# Fitting a minibinder to the helix and strand edge of YdbC

This site on YdbC, an uncharacterized protein from Bacillus subtilis, posed a problem of mixed chemistry. Acidic helical residues lay near nonpolar side chains and exposed strand backbone, so a binder had to cover greasy surface without stranding polar groups away from water. Nothing was measured experimentally: all structures and binding outcomes were computed.

Target sequence: MLIKKMICEVDAANAEAFAKAQSQWEALSHISGFIKQAGGWRKTIDEPLTAEIISVWENREAYDHFMENEHDSIYEENDQKAVILSIEVTVYEEDKPFVHDLLHNPDIRYEPNWTVLKA

Starting binder, 76 residues: GRLSLADNFRPPKGVSPAIAAEMRRYAEEMDRMSREEQGEYADRLAAEIERRPGEDPEERELRRQALLALTMRLYF

The two are predicted to dock like this:
């Protein structure tokens, strides 16, 4: 399976706007090869706030097709760019048995509205 | 398909007209590139910001934010 891990630094003043934008990815549920997306806030009191988002894809080909053809319209509608101080993105392959732990990190306070499941 | 970076760029608050015009030129160049080339170009632009001699630290930070606002879509 292909994993995309996004780590975003967000000013506390922008946390509500970030969470709103991140809740607007429901179109992913109908994208070919998409499996699941989830995320939340790191359980620290440090500033800036840190959001972690994981998306799971069947394979690299499905992910690349999405990023080339379908991603930009969703991204531009969600007003995501206005509220992020910095981003780190890692894309890697992972075996299916290990995916559960990536989505159940004890250091993350998950946001239910950021969860997208394959329809 | 991919949307135009130039058509969708909105400069962050506090960015000078000169920095905004610079970012629009980058966006226009990137709109003529493949997705892979866009990522490589964005990485070079980010590195170049850190190597600019004599730039005021506040202006450098605004340039970083403007470039991030332009290029975030390539990664997110």
């Amino acid at each position: 399976m292909l994993i995309k891990k996004m780590i975003c630094e967000v000013d506390a003043a922008n946390a509500e706007a970030f969470a709103k934008a991140q809740s607007q990815w429901e179109a992913l549920s109908h994208i070919s090869g998409f499996i699941k997306q989830a995320g939340g806030w790191r359980k620290t009191i440090d500033e800036p706030l840190t959001a972690e988002i994981i998306s799971v894809w069947e394979n690299r080909e499905a992910y690349d097709h999405f990023m080339e053809n379908e991603h930009d319209s969703i991204y531009e509608e969600n007003d995501q760019k206005a509220v992020i101080l910095s981003i780190e993105v890692t894309v890697y392959e992972e075996d299916k048995p290990f995916v559960h732990d990536l989505l159940h990190n004890p250091d993350i306070r998950y946001e239910p509205n950021w969860t997208v499941l394959k329809a | 398909g991919r949307l135009s970076l130039a058509d969708n760029f909105r400069p962050p608050k506090g960015v000078s007209p000169a920095i905004a015009a610079e970012m629009r030129r980058y966006a226009e160049e990137m709109d003529r590139m493949s997705r892979e080339e866009q990522g490589e170009y964005a990485d070079r632009l980010a590195a170049e910001i850190e190597r600019r001699p004599g730039e005021d630290p506040e202006e450098r930070e605004l340039r970083r934010q403007a470039l991030l606002a332009l290029t975030m879509r390539l990664y997110f």

At the start, binder R2 formed a salt bridge with target E68, and binder R73 paired with target D72 and E76. The binder's last residue, F76, lay against a largely nonpolar patch that included target M6, W25, Y75 and I87. Every swap below was made in the binder, on the best design up to that point, called the current lead.

## The helix contacts and the two termini

The first variant combined E36→R + G39→Q + M72→L + Y75→L, and the predicted outcome for binding was an improvement. In binder helix 2, E36 had made no steady contact, whereas R36 formed a salt bridge with target D64, despite lying close to target R60. Binder Q39 only grazed the surface.

In helix 3, L72 kept methionine's contacts with target I84 and I87 and traded target Y75 for K81. Binder L75 retained the backbone hydrogen bond to target K4 and added packing against target I87. Charge pairing and nonpolar fit may both have helped, but no swap was isolated. This became the current lead.

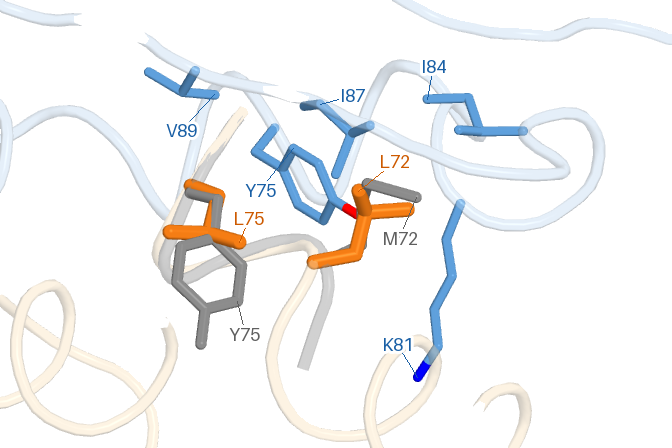
Binder M72→L + Y75→L near target Y75, K81, I84 and I87, with old side chains gray, new ones orange and target residues blue. Here and below, any dashes link polar atoms that lie close in one sampled model; some don't hold up in repeat predictions, and the text doesn't count them.

R35→V + R73→H seemed to hurt predicted binding slightly. In helix 2, V35 still rested on target M67 and E68 but lost arginine's salt bridge to target D72. In helix 3, H73 kept only its contact with target Y75, giving up the bridges to target D72 and E76. Binder R2 picked up target D72, which perhaps softened the loss. The lead was unchanged.

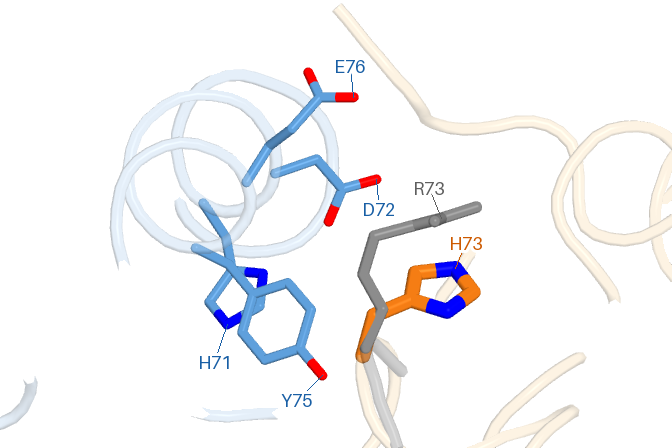
Binder R73→H beside target H71, D72, Y75 and E76.

Benchmarked against the current lead, R2→H + L3→R + S34→P + L72→D ranked lower for predicted binding and was dropped. Binder H2 replaced the salt bridge to target E68 with hydrogen bonds, binder R3 paired with target E76, and loop position 34 stayed peripheral. The new aspartate bridged to target K81 but lost leucine's packing on target I84 and I87. The added polar contacts apparently did not repay these losses.

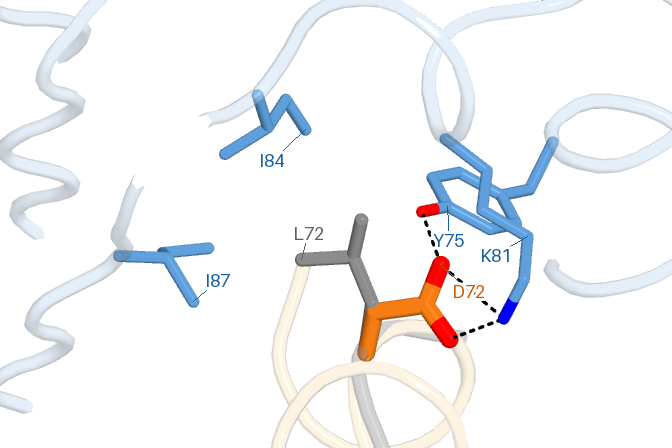
Binder L72→D among target Y75, K81, I84 and I87.

With R2→K + R35→A + L72→E + F76→N, modelled binding was essentially unaffected. Binder K2 preserved the bridge to target E68, while binder A35 lost the one to target D72. Binder N76 gave up most of phenylalanine's packing but kept the backbone bond to target K4. New hydrogen bonds, from binder N76 to target Q80 and binder E72 to target Y75, may have compensated. The lead stood.

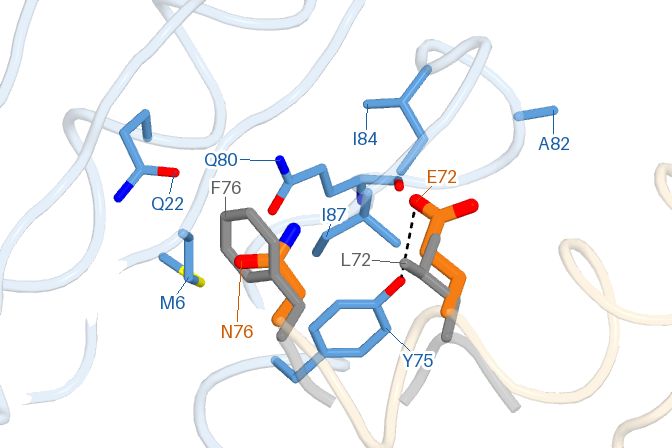
Binder F76→N + L72→E near target M6, Y75, Q80, I84 and I87.

The next change was R2→H + S34→Y + A69→E + L75→R, and the computed outcome was a steep decline. No reliable bound arrangement emerged, so contacts could not explain it. In the lead, binder R2 had paired with target E68 and binder L75 had touched target I87, but no single swap could be blamed. None was kept.

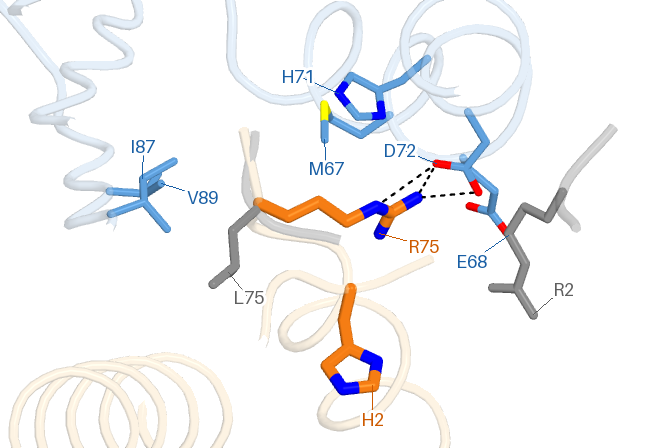
Binder L75→R + R2→H with target M67, E68, D72, I87 and V89.

L3→P + E55→I + R63→K + F76→Q seemed not to matter for predicted binding and was not adopted. Proline, which lacks a backbone NH, lost position 3's hydrogen bond to target D72. Binder positions 55 and 63 made no steady contact before or after. Binder Q76 packed less widely than phenylalanine but held the backbone bond to target K4 and hydrogen-bonded to target Q80, again suggesting that a neutral amide could serve here.

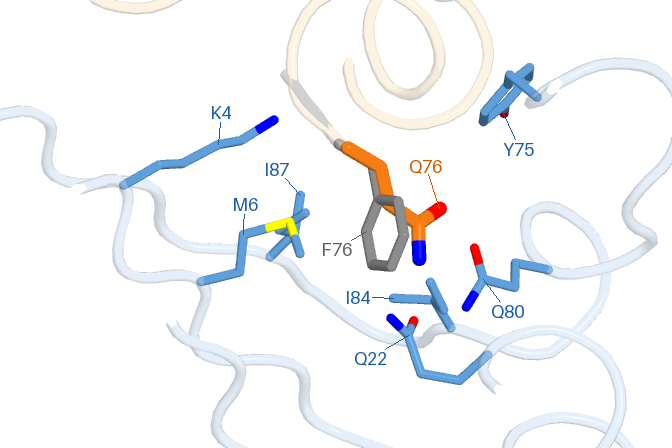
Binder F76→Q near target K4, M6, Y75, Q80 and I87.

## The strand edge and the N-terminal loop

Against the current lead, R36→E + Q39→G + L68→F + L75→Y ranked about equally for predicted binding. Restoring the starting residues removed the bridge to target D64 and position 75's packing on target I87. In helix 3, however, F68 spread across target I84 through I87, where leucine had reached only target L85. The broader contact may have offset the losses. The lead was retained.

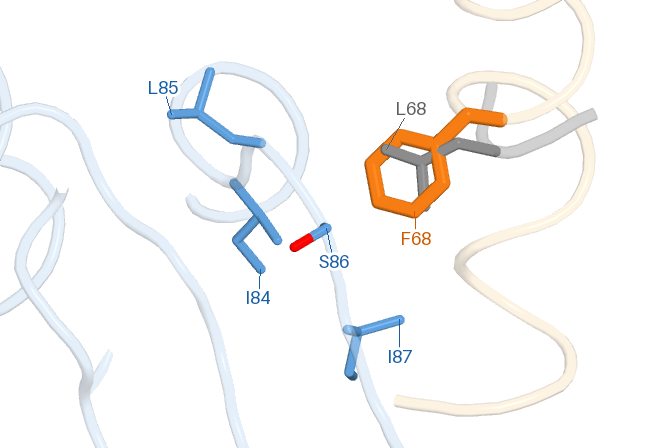
Binder L68→F alongside target I84, L85, S86 and I87.

With R2→F + L3→A, predicted binding improved slightly. In the binder's N-terminal loop, F2 rested on target D72 instead of pairing with target E68, and A3 lost leucine's contacts with target D72 and E76. These contacts did not explain the gain. Both swaps entered the current lead.

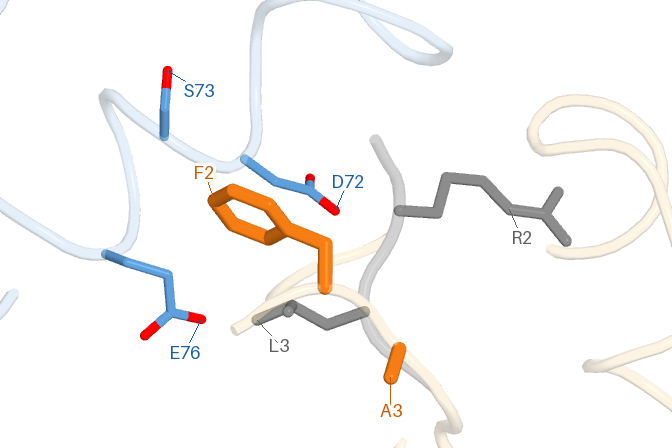
Binder R2→F + L3→A near target D72, S73 and E76, with the old binder overlaid on the new pose.

The swaps F2→R + R10→E + K13→P + D56→S produced no appreciable change in computed binding. Binder R2 recovered its bridge to target E68, and the other swapped loop positions remained without steady contacts. The N-terminal backbone gained hydrogen bonds to target N69 and D72, while binder R73 lost its bridge to target D72, possibly an even trade. The variant was set aside.

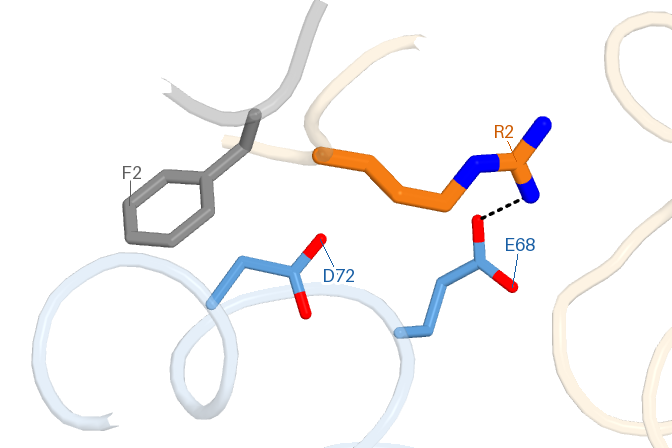
Binder F2→R near target E68 and D72, with the old binder overlaid on the new pose.

## Helices 2 and 3 across the acidic face and strand

R35→F + R36→K + L72→V + L75→W seemed to hurt predicted binding badly and was discarded. Binder F35 kept packing on target M67 and E68 but could not form a salt bridge with target D72. Binder K36, though still positive, lost the bridge to target D64. The smaller V72 no longer reached target I84, while binder W75 touched target V89. Losing both helix 2 bridges along with some packing was a plausible cause.

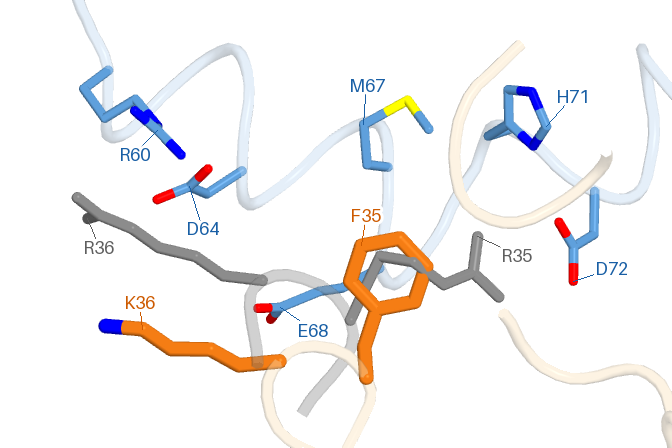
Binder R35→F + R36→K facing target R60, D64, M67, E68 and D72.

Compared with the current lead, F2→H + R36→W + L68→W + R73→E ranked far lower for modelled binding. No dependable complex was obtained. The replaced arginines had paired with target D64, D72 and E76, and glutamate at binder position 73 might have been repelled by the latter two, although the bulky tryptophans could also have interfered. The lead stayed.

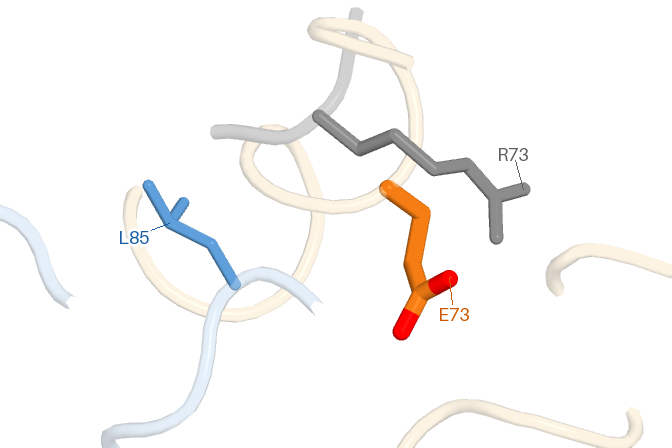
Binder R73→E and target L85, with the old binder overlaid on the new pose.

With F2→R + A46→K + L62→Q + L74→V, predicted binding improved slightly. In helix 2, A46 had made no steady contact, but the longer K46 reached the target strand, hydrogen-bonding to its I87 backbone and pairing with its E88. Binder R2 regained target E68, binder Q62 made no steady contact, and binder V74 only brushed target M67, as leucine had. Since F2→R had earlier appeared in a neutral variant, K46 was a likely but unproven contributor. This became the current lead.

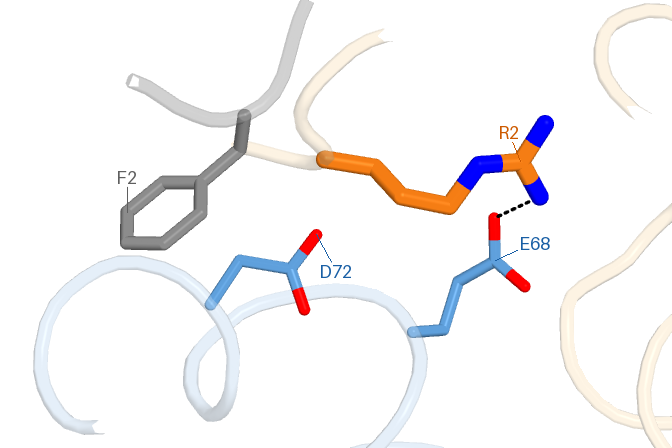
Binder F2→R beside target E68 and D72, with the previous binder superposed on the new pose.

The next variant carried R36→E + K46→A + L72→M + L75→Y, and the predicted outcome was a large decline. Binder E36 paired with target R60 but sat near the like charge of target D64, and binder A46 lost both links to the strand. Binder M72 kept leucine's partners, and binder Y75 added packing on target I87 and V89, so the helix 2 swaps looked the likelier cause. Nothing was carried forward.

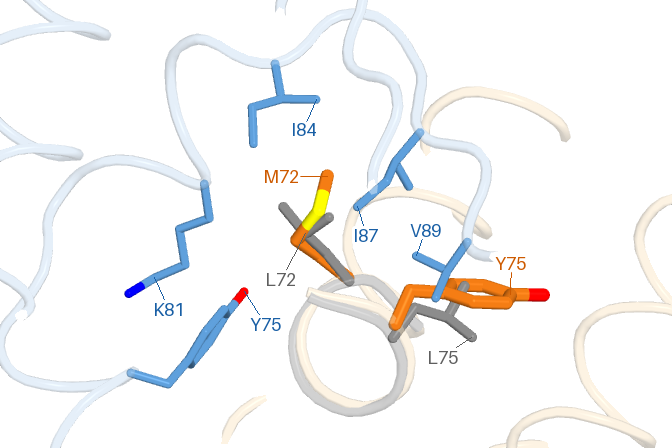
Binder L72→M + L75→Y near target Y75, K81, I84, I87 and V89.

R73→V + F76→D seemed to hurt computed binding severely and was rejected. The binder could not be placed with confidence. Valine removed the charge that had paired with target E76, and aspartate would have brought a carboxylate to the patch around target M6 and W25. Burying a charge generally costs more than burying an amide, but the two swaps were not separated.

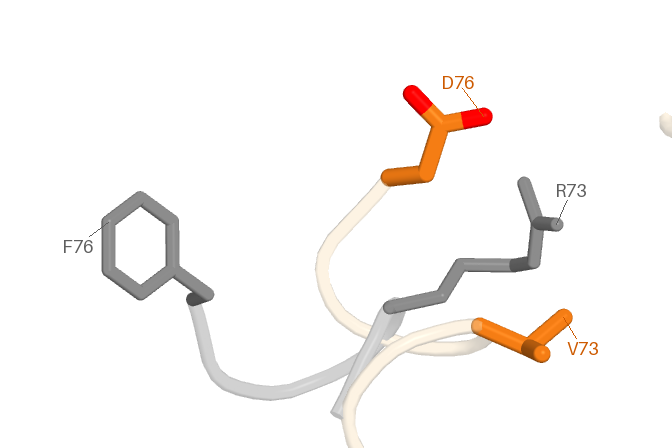
Binder F76→D + R73→V, with the old binder overlaid on the new pose and no target residue near enough to draw.

Set against the current lead, S34→P + Q39→G + K46→A + L72→D ranked far lower for predicted binding. Again there was no trustworthy complex to inspect. The swaps removed the lysine that had reached target E88 and the leucine that had covered target I84 and I87, and glycine may also have loosened helix 2. The lead was kept.

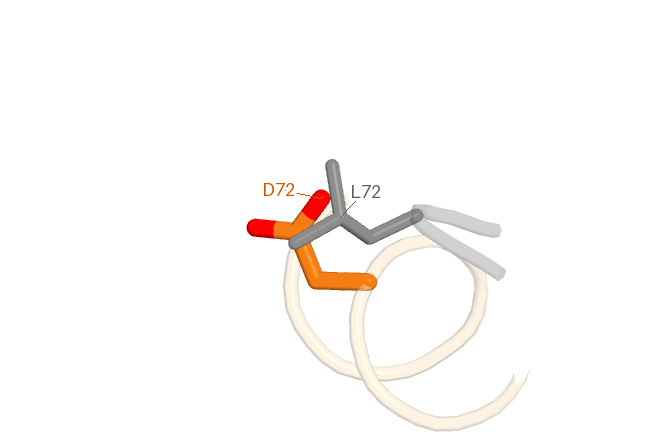
Binder L72→D, with the old binder overlaid on the new pose and no target residue within drawing range.

With R2→K + R35→Y + Q39→Y + K46→N, predicted binding suffered. Binder K2 still paired with target E68. Binder Y35 gained a hydrogen bond to target Y63, and binder Y39 reached target V89 and V91. However, position 35 lost its bridge to target D72, and the shorter N46 let go of the strand. Added aromatic contact apparently did not replace those charge pairs, and the variant was dropped.

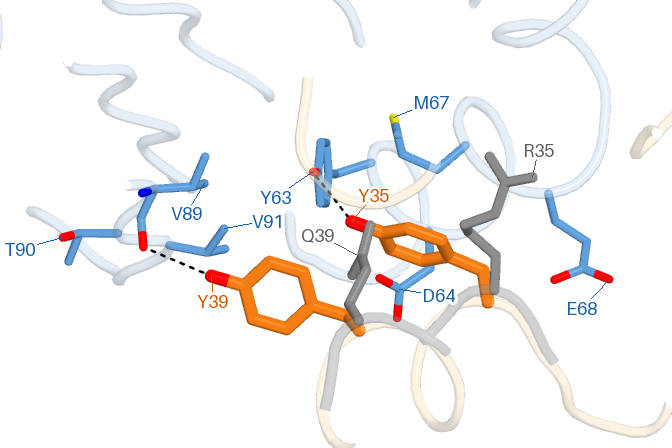
Binder R35→Y + Q39→Y near target Y63, D64, M67, E68, V89 and V91.

## The whole interface

The best design carried L3→A + E36→R + G39→Q + A46→K + L62→Q + M72→L + L74→V + Y75→L. It ranked far above the start for predicted binding, and its interface was modelled with confidence.

Final binder: GRASLADNFRPPKGVSPAIAAEMRRYAEEMDRMSRREQQEYADRLKAEIERRPGEDPEEREQRRQALLALTLRVLF

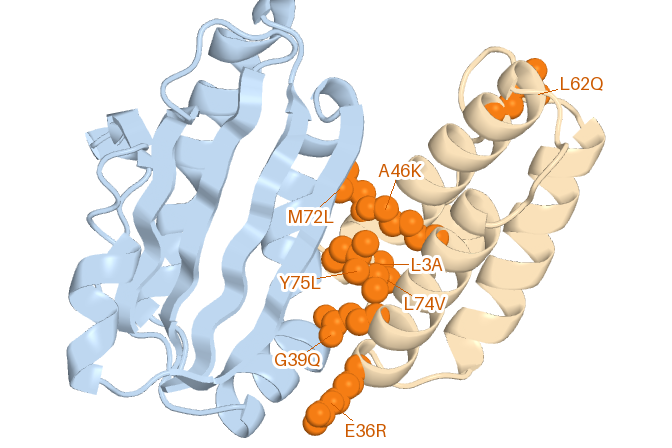
The final complex, with the target pale blue, the binder pale orange and side chains that differ from the start as orange spheres.

The predictions favored long, positive side chains facing the target's acids: binder R35 at target D72, binder R36 at target D64, binder K46 at target E88 and binder R73 at target E76. They also favored leucine at binder position 72, over target I84 and I87, and a nonpolar side chain at position 68, beside target L85. The backbone of binder positions 75 and 76 held target K4, with leucine at 75 and phenylalanine at 76, although variants with a neutral amide at 76 ranked about as well. The N-terminal loop was more permissive.

The predictions disfavored variants that removed several salt bridges together or placed aspartate at binder position 72 or 76, or glutamate at 73. Glutamate at 36 or 72 was tolerated in some combinations, and because swaps always came in groups, each preference remained an inference.